Scientist: A phenylalanine stands on a helix of our target, a peptidyl-prolyl cis-trans isomerase, beside loops bearing tyrosines and prolines. A 63-residue minibinder is designed against that surface.

The target sequence is: MCIDPSRTYTAEINTNKGISDVALDLKAAPNTVNNFVFLARNHYFDNLTFHRIVPGFVLQGGDPEGTGAGGPGYTIADELPEAGQYKLGSLAMANSGPNTNGSQFFIVSGDQGAQLDPQYSLFGQVTNGLDVVSQIDALGTPGDGKPAEPITMSSVTIKES

The starting binder is: MSDEIELRVLRVNLAYLIENGDPEKFEKKVKKRFKELKKKYGSKHKDFLDYIEEEMKENGIKV

The two are predicted to dock like this:
């Protein structure tokens, strides 16, 4: 485990559309946060994309293949919230069923995302840059979520305090 | 997927394996991916792949 549970962790997600800051929720999802921090500190997310953006629903990214099928080659178990805990700016892990979390995550961008059933490990909250989330969301498409232009994460930087 | 991203994922996989051991055949996956990328990029990215091979050796991972 690369995190100290007595400390506070935030992430700075840098994109070609701007920066969002995220408070990481170690109490709710310690293993998920540990995995996200591990990946970020190893530059895993550098130049990966938000490959699926569905307006009012989610911005989904963190797939090195950019297809929705990729991941880091390993999985981690779920750390699920109670029902009704997703809100605008929630960060949660994408999955393909129970206990299949890899590296793909999503940011809730509107009411449709906030209504998700509690089947996704909730691990963070945007604290600054919801305007950037909104700008990216507007570049998505209904249905398959193919963005109008590439949305790239240049880096994800971890701050420990 | 670019050369850089593929090679970075391999490096991250190796880092995960070293830190967490071999849950559920992950070492086998890492070895297989290394061999694939060495075949694909062995001349273009020789120094990087030599570094990865050295790291595997130092941590008891035989290719």
């Amino acid at each position: 485990m690369c995190i100290d549970p007595s400390r506070t962790y935030t992430a700075e997600i840098n994109t070609n559309k701007g920066i969002s800051d995220v408070a990481l929720d170690l109490k709710a999802a310690p293993n998920t946060v540990n995995n996200f921090v591990f990946l970020a500190r190893n530059h895993y997310f550098d130049n990966l994309t938000f490959h699926r953006i569905v307006p009012g629903f989610v911005l989904q990214g963190g797939d090195p293949e950019g297809t929705g099928a990729g991941g880091p080659g390993y999985t981690i178990a779920d750390e699920l919230p109670e029902a009704g805990q997703y809100k605008l700016g929630s960060l949660a892990m994408a999955n393909s069923g129970p206990n299949t979390n890899g590296s793909q995550f999503f940011i809730v961008s509107g009411d449709q995302g906030a209504q998700l059933d509690p089947q996704y490990s909730l691990f963070g909250q945007v604290t600054n840059g919801l305007d950037v989330v909104s700008q990216i969301d507007a570049l998505g498409t209904p249905g398959d979520g193919k963005p109008a232009e590439p949305i790239t994460m240049s880096s994800v930087t971890i701050k420990e305090s | 997927m670019s050369d850089e991203i593929e090679l970075r994922v391999l490096r991250v996989n190796l880092a995960y394996l070293i830190e967490n051991g071999d849950p559920e055949k992950f070492e086998k996956k890492v070895k297989k991916r290394f061999k694939e990328l060495k075949k694909k990029y062995g001349s273009k990215h020789k120094d990087f792949l030599d570094y990865i091979e050295e790291e595997m050796k130092e941590n008891g991972i035989k290719v």

How do they meet?

Colleague: The structures are computer models, and every effect on binding is predicted from them, not measured. The binder's first helix runs from target P64 and L48, past N42 to D46, and on to F38 and Y74. Its second helix reaches target G73 and Y74. Each variant is compared with the parent, the best design so far.

Scientist: Take M1→R, I5→M and Y16→V. The binder's terminal M1 rests on target P64 and E65, while in the first helix I5 meets target L48 and P64, and Y16 meets F38 and Y74. How does predicted affinity compare with the parent's?

Colleague: It falls far short, and no reliable bound arrangement emerges. Any of the three changes could be responsible.

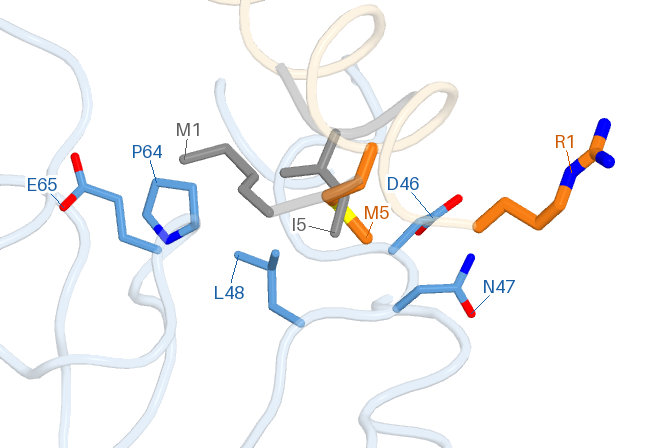
Binder I5→M and M1→R near target L48, P64 and E65, with old side chains gray, new ones orange and target residues blue. Here and below, any dashes link polar atoms that lie close in one sampled model; some don't hold up in repeat predictions, and the text doesn't count them.

Scientist: Besides I5 on target L48 and P64, the first helix lays A15 and E19 against target F38. Following I5→F, A15→S and E19→M, how does the binder fare?

Colleague: It is predicted to bind much worse. Its placement is uncertain, so contacts cannot tell us which change hurts.

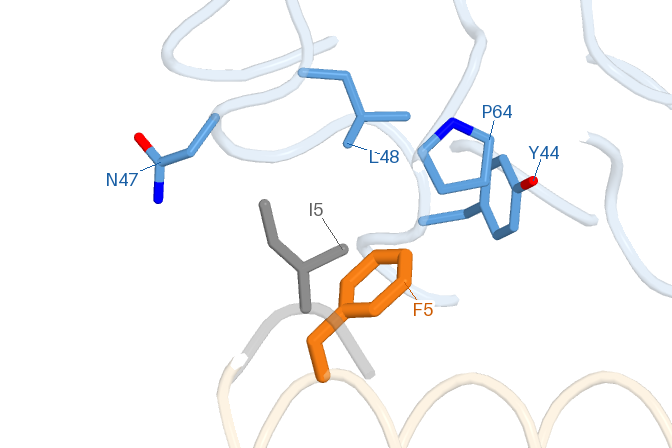
Binder I5→F beside target Y44, L48 and P64.

Scientist: Is Y16→L alone an improvement, replacing the ring that lies against target F38 and Y74?

Colleague: No, it is a large predicted step backward, without a convincing docked position. Leucine is still hydrophobic, so I infer that this spot favors the flat shape or reach of an aromatic ring.

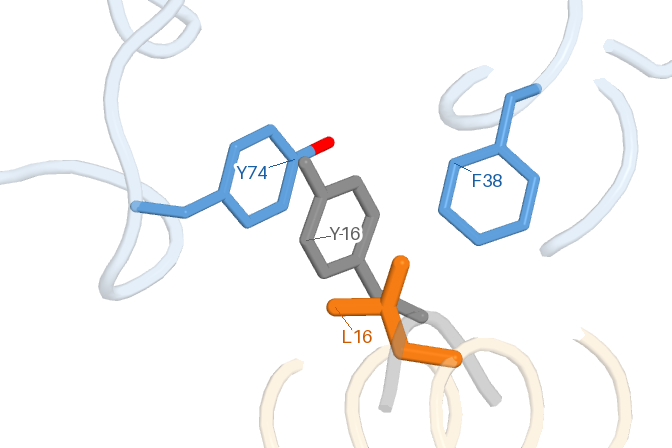
Binder Y16→L with target F38 and Y74.

Scientist: Binder R8 hydrogen-bonds to the backbone of target H43 and D46, touching both and Y44. Binder R11 bonds to the target's N42 backbone, and second-helix F26 covers target G73 and Y74. Is R8→Y, R11→N and F26→V likely to gain or lose affinity?

Colleague: Likely to lose a great deal. The binder cannot be placed with confidence. Removing both arginines and a ring may weaken several footholds together.

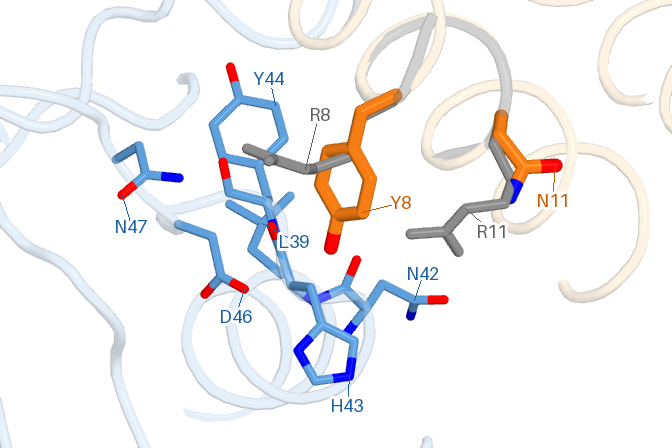
Binder R8→Y and R11→N, laid onto the parent's pose, near target N42, H43 and D46.

Scientist: How does R11→Q, N13→I and Y16→S compare? In the parent, R11 bonds to target N42, N13 grazes target P72, and Y16 meets the target's F38 and Y74.

Colleague: Predicted binding falls far below the parent's, with no dependable arrangement. Losing the ring at 16 might be enough, as the leucine variant suggests, though the other changes may contribute.

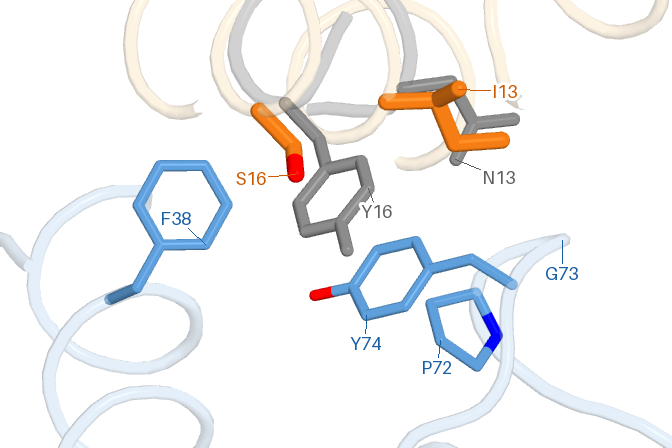
Binder Y16→S and N13→I near target F38, P72 and Y74.

Scientist: Binder E19 leans on target F38. What happens following E19→K?

Colleague: Modelled binding is worse. The lysine only brushes target C2. Binder V9 gains target P72, but R8 loses its packing on target D46, and F26 on target G73. Either leaving F38 or reversing the charge could explain the decline.

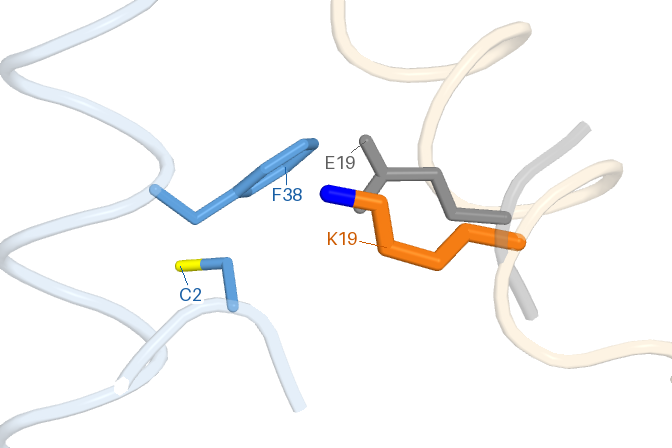
Binder E19→K with target C2 and F38.

Scientist: Binder A15 also touches target F38. Is A15→L an improvement?

Colleague: Yes, a predicted improvement, and it becomes the parent. Leucine keeps the F38 contact and probably buries more of the ring than alanine's methyl can. The gain comes despite binder R11 losing its bond to the target's N42 backbone.

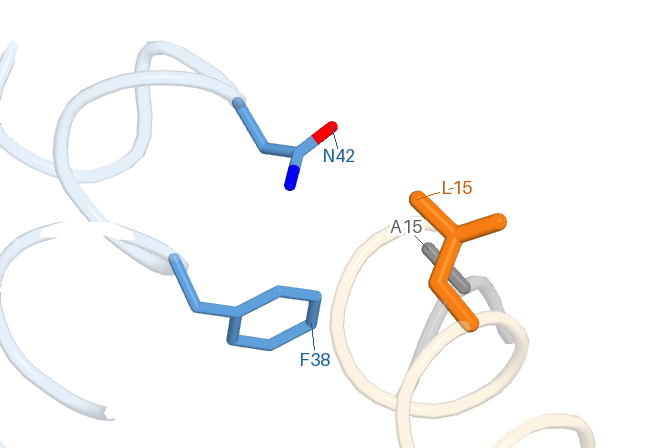
Binder A15→L beside target F38 and N42.

Scientist: Assess M1→L, I5→R and F26→G. These residues currently touch target P64 and E65, L48 and P64, and Y74, respectively.

Colleague: Likely to lose affinity. L1 keeps only target E65, while R5 retains its neighbors and bonds to the target's N47 backbone. G26 makes no lasting contact, and binder R8 loses its bond to target H43. New contacts with target N42 and G73 apparently cannot compensate. Glycine may also loosen the second helix, but its effect isn't isolated.

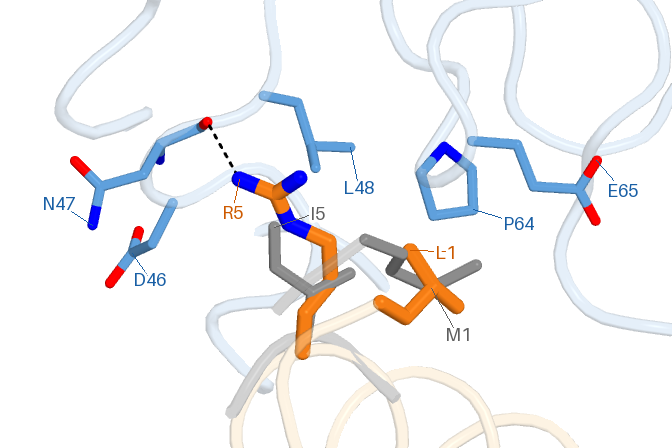
Binder I5→R and M1→L near target N47, L48, P64 and E65.

Scientist: Binder V12 sits mid-helix on target F38 and Y44, with I5 on L48 and P64 and R8 on H43 and D46. How does I5→G, R8→K and V12→I compare?

Colleague: It closely matches the parent in predicted affinity, so the parent stays. G5 hardly reaches target P64, K8 bonds to the backbone of target Y44 and D46, and I12 adds target L39, N42 and P72. Binder R11 regains its N42 bond. Fuller packing at 12 may offset the loss at 5.

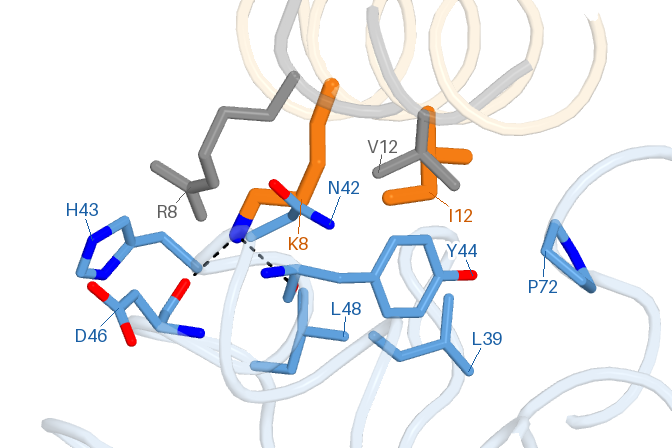
Binder V12→I and R8→K among target L39, N42, Y44, D46 and P72.

Scientist: And following I5→A, R8→N and Y16→H? Their present target partners are L48 and P64, H43 and D46, and F38 and Y74.

Colleague: It is expected to bind worse. A5 just skims target L48, and N8 keeps only the bond to target H43. H16 still meets both target rings, so I suspect the shorter side chains at 5 and 8.

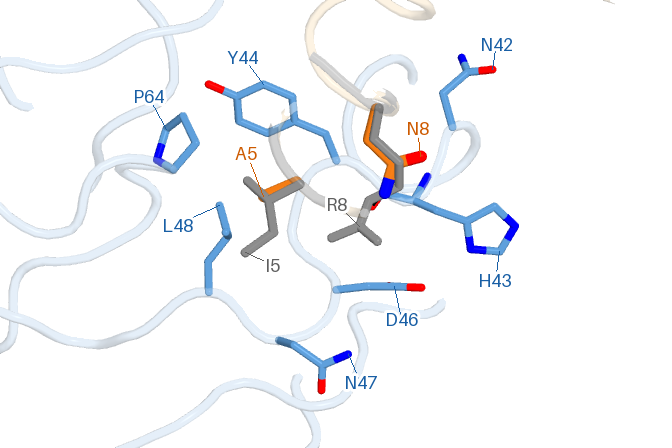
Binder R8→N and I5→A near target H43, D46, L48 and P64.

Scientist: In this parent, N13 hydrogen-bonds to the backbone of target P72. Is N13→Q an improvement?

Colleague: Yes, predicted binding improves, and Q13 is carried forward. It keeps the bond and also lies against P72. The extra methylene probably adds packing while the amide still reaches the backbone.

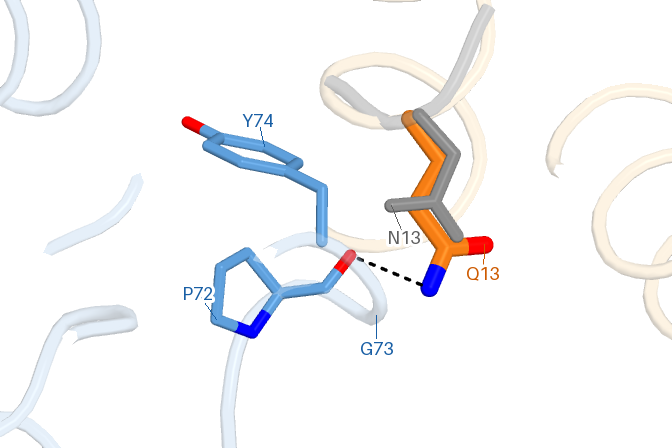
Binder N13→Q beside target P72, G73 and Y74.

Scientist: Would I5→T, R8→A and Y16→H gain or lose? Again, I5 touches target L48 and P64, R8 bonds to H43 and D46, and Y16 meets both rings.

Colleague: It is likely to lose affinity. T5 keeps only target P64, H16 keeps only target Y74, and A8 makes just glancing contact. Binder R11 and V12 pick up target N42, and V12 also L39. Losing arginine's hydrogen bonds is a plausible cause, though not separable here.

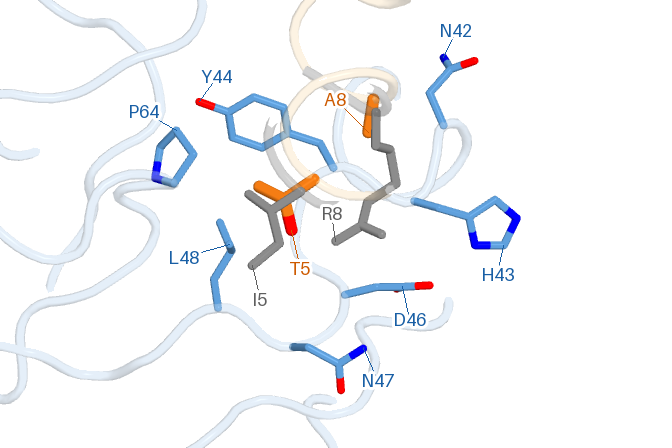
Binder R8→A and I5→T near target H43, D46, L48 and P64.

Scientist: How does I5→K, F26→L and Y51→E compare? I5 rests on target L48 and P64, F26 on target G73 and Y74, and third-helix Y51 has no regular target partner.

Colleague: It is predicted to be about level and isn't kept. K5 bonds to the target's N47 backbone and touches N47 and L48, while L26 only grazes its neighbors. Binder E19 gains a backbone bond to target M1. New polar contacts may balance thinner packing.

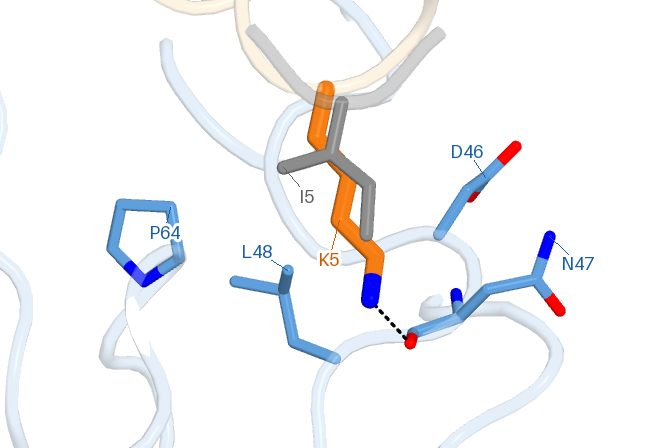
Binder I5→K with target N47, L48 and P64.

Scientist: What about binding following V12→K, where valine sits against target F38 and Y44?

Colleague: It is predicted to be far worse, and no trustworthy complex forms. Burying a long, charged side chain against those rings is probably costly, whereas nonpolar isoleucine is accommodated in the earlier variant.

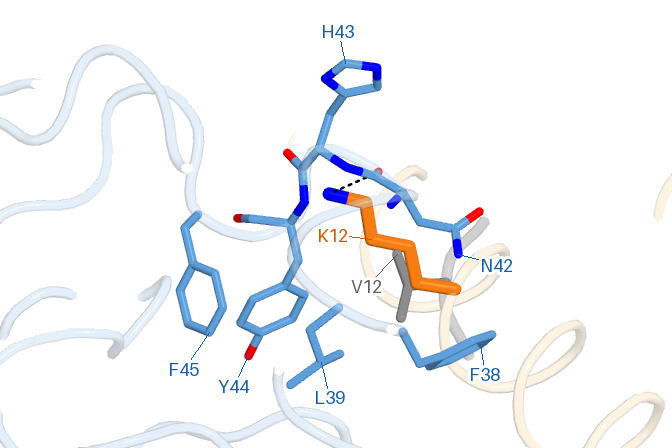
Binder V12→K amid target F38, L39, N42 and Y44.

Scientist: Is I5→A, R8→P and L15→F an improvement? It alters the contacts with target L48 and P64, H43 and D46, and F38.

Colleague: No, the prediction is a big step backward. A5 scarcely touches its partners, P8 meets target H43 without hydrogen bonds, and F15 stays on target F38. Proline lacks a backbone NH and may distort the helix, although the other changes could share the blame.

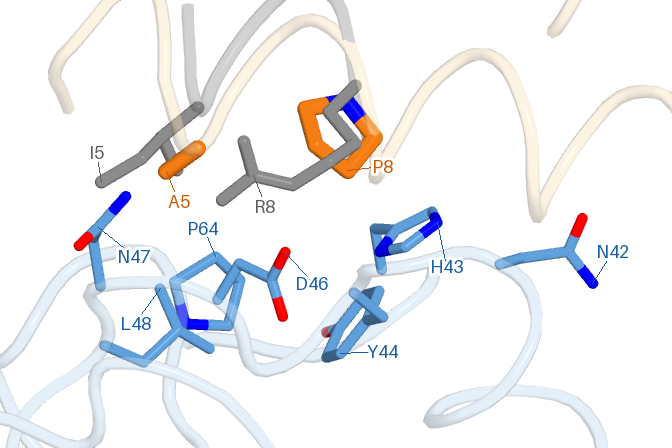
Binder R8→P and I5→A near target H43, D46, L48 and P64.

Scientist: Assess Y16→F, P23→N and F26→L. Y16 touches target F38 and Y74, F26 touches target G73 and Y74, and P23, in a binder loop, makes no consistent contact.

Colleague: Likely to gain affinity, and all three enter the parent. F16 keeps target Y74, N23 stays clear, and L26 makes only faint contact. Binder V12 gains target L39, while R8 loses its bond to target H43 and its packing on D46. These contacts don't readily explain the gain.

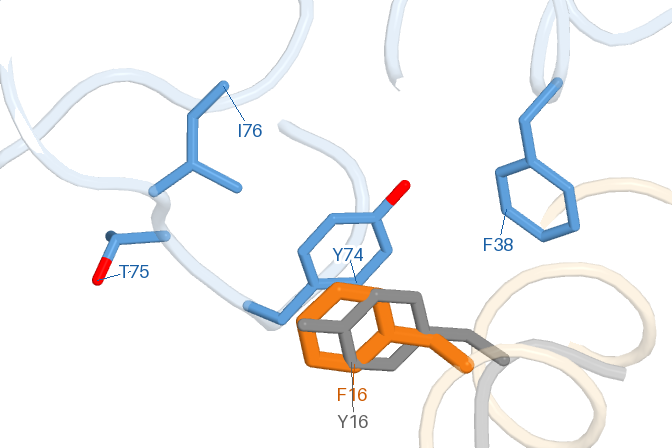
Binder Y16→F near target F38 and Y74.

Scientist: How does I5→T, F16→H and R33→L compare? I5 lies on target L48 and P64, F16 on target Y74, and second-helix R33 has no stable target contact.

Colleague: It outperforms the parent in predicted binding and replaces it. T5 holds target P64, H16 holds Y74, and L33 stays off the interface. Binder Q13 gains target G73, L26 settles on target Y74, and R8 moves its backbone bond from target D46 to H43. No single change can take the credit. T5 and H16 also appear in the losing R8→A variant, which hints that R8 matters, though the backgrounds differ.

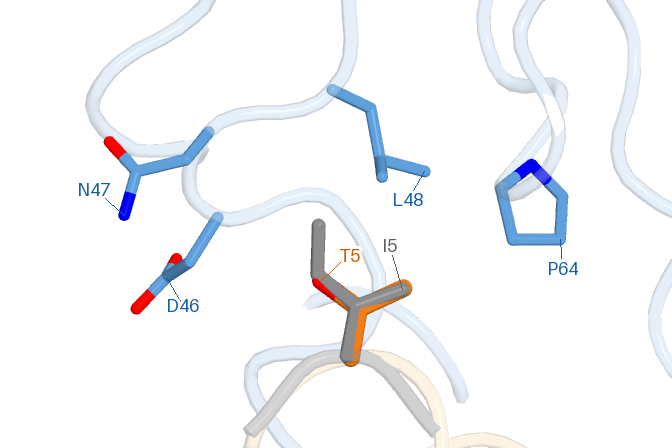
Binder I5→T beside target L48 and P64.

Scientist: Binder R11 now hydrogen-bonds to target N42, while binder S43 and E53, in the second and third helices, lack steady partners. How does it fare following R11→K, S43→E and E53→L?

Colleague: It is computed to bind far worse. K11 still bonds to N42, the other two stay out of contact, and binder R8 even gains a salt bridge with target D46. However, binder Q13, E19 and L26 lose interactions with target P72, M1 and Y74, respectively. The binder may shift away from that end, but which change causes this is unclear.

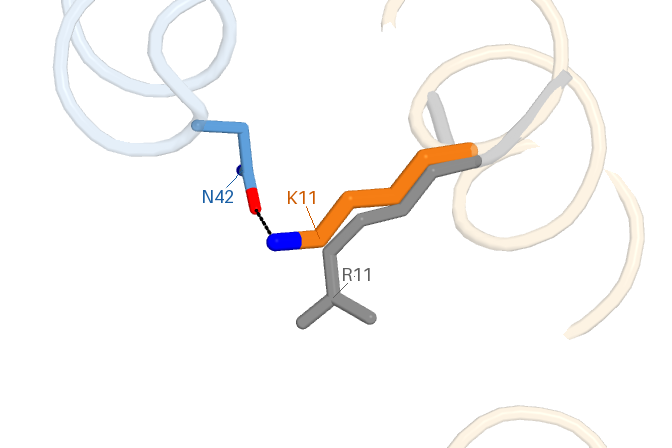
Binder R11→K with target N42.

Scientist: Which design comes out best overall?

Colleague: The one carrying I5→T, N13→Q, A15→L, Y16→H, P23→N, F26→L and R33→L. It is predicted to bind far better than the start, with a confidently modelled interface.

Its sequence is: MSDETELRVLRVQLLHLIENGDNEKLEKKVKKLFKELKKKYGSKHKDFLDYIEEEMKENGIKV

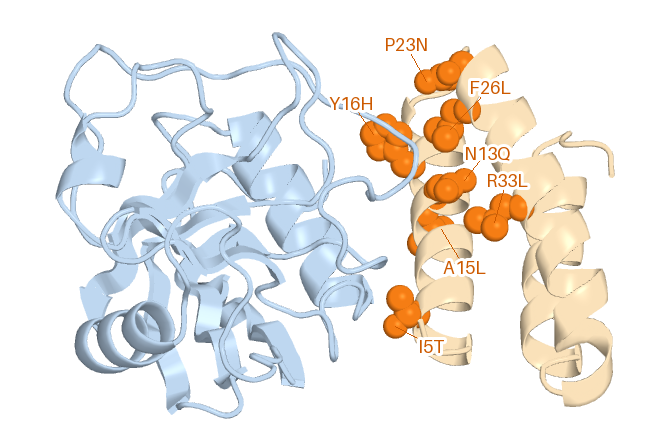
The whole final complex, with the target pale blue, the binder pale orange and side chains that differ from the start as orange spheres.

Scientist: So what does this target want from a binder?

Colleague: The predictions favor a helix with a nonpolar center: valine or perhaps isoleucine at 12 against target F38 and Y44, and leucine at 15 on F38. They favor glutamine at 13 to bond with and cover target P72, and an aromatic ring at 16 facing target Y74. L15 and Q13 have the clearest support, since each improves the prediction alone.

Along the edge, they favor long hydrogen-bond donors, with arginine at 8 reaching the target backbone around H43 and D46, and arginine at 11 reaching target N42. That evidence comes from combined changes. Binder positions 5 and 26 appear more forgiving.

They argue against lysine at 12 or 19 and against losing the ring at 16. More tentatively, avoid short side chains or proline at 8, and glycine at 26.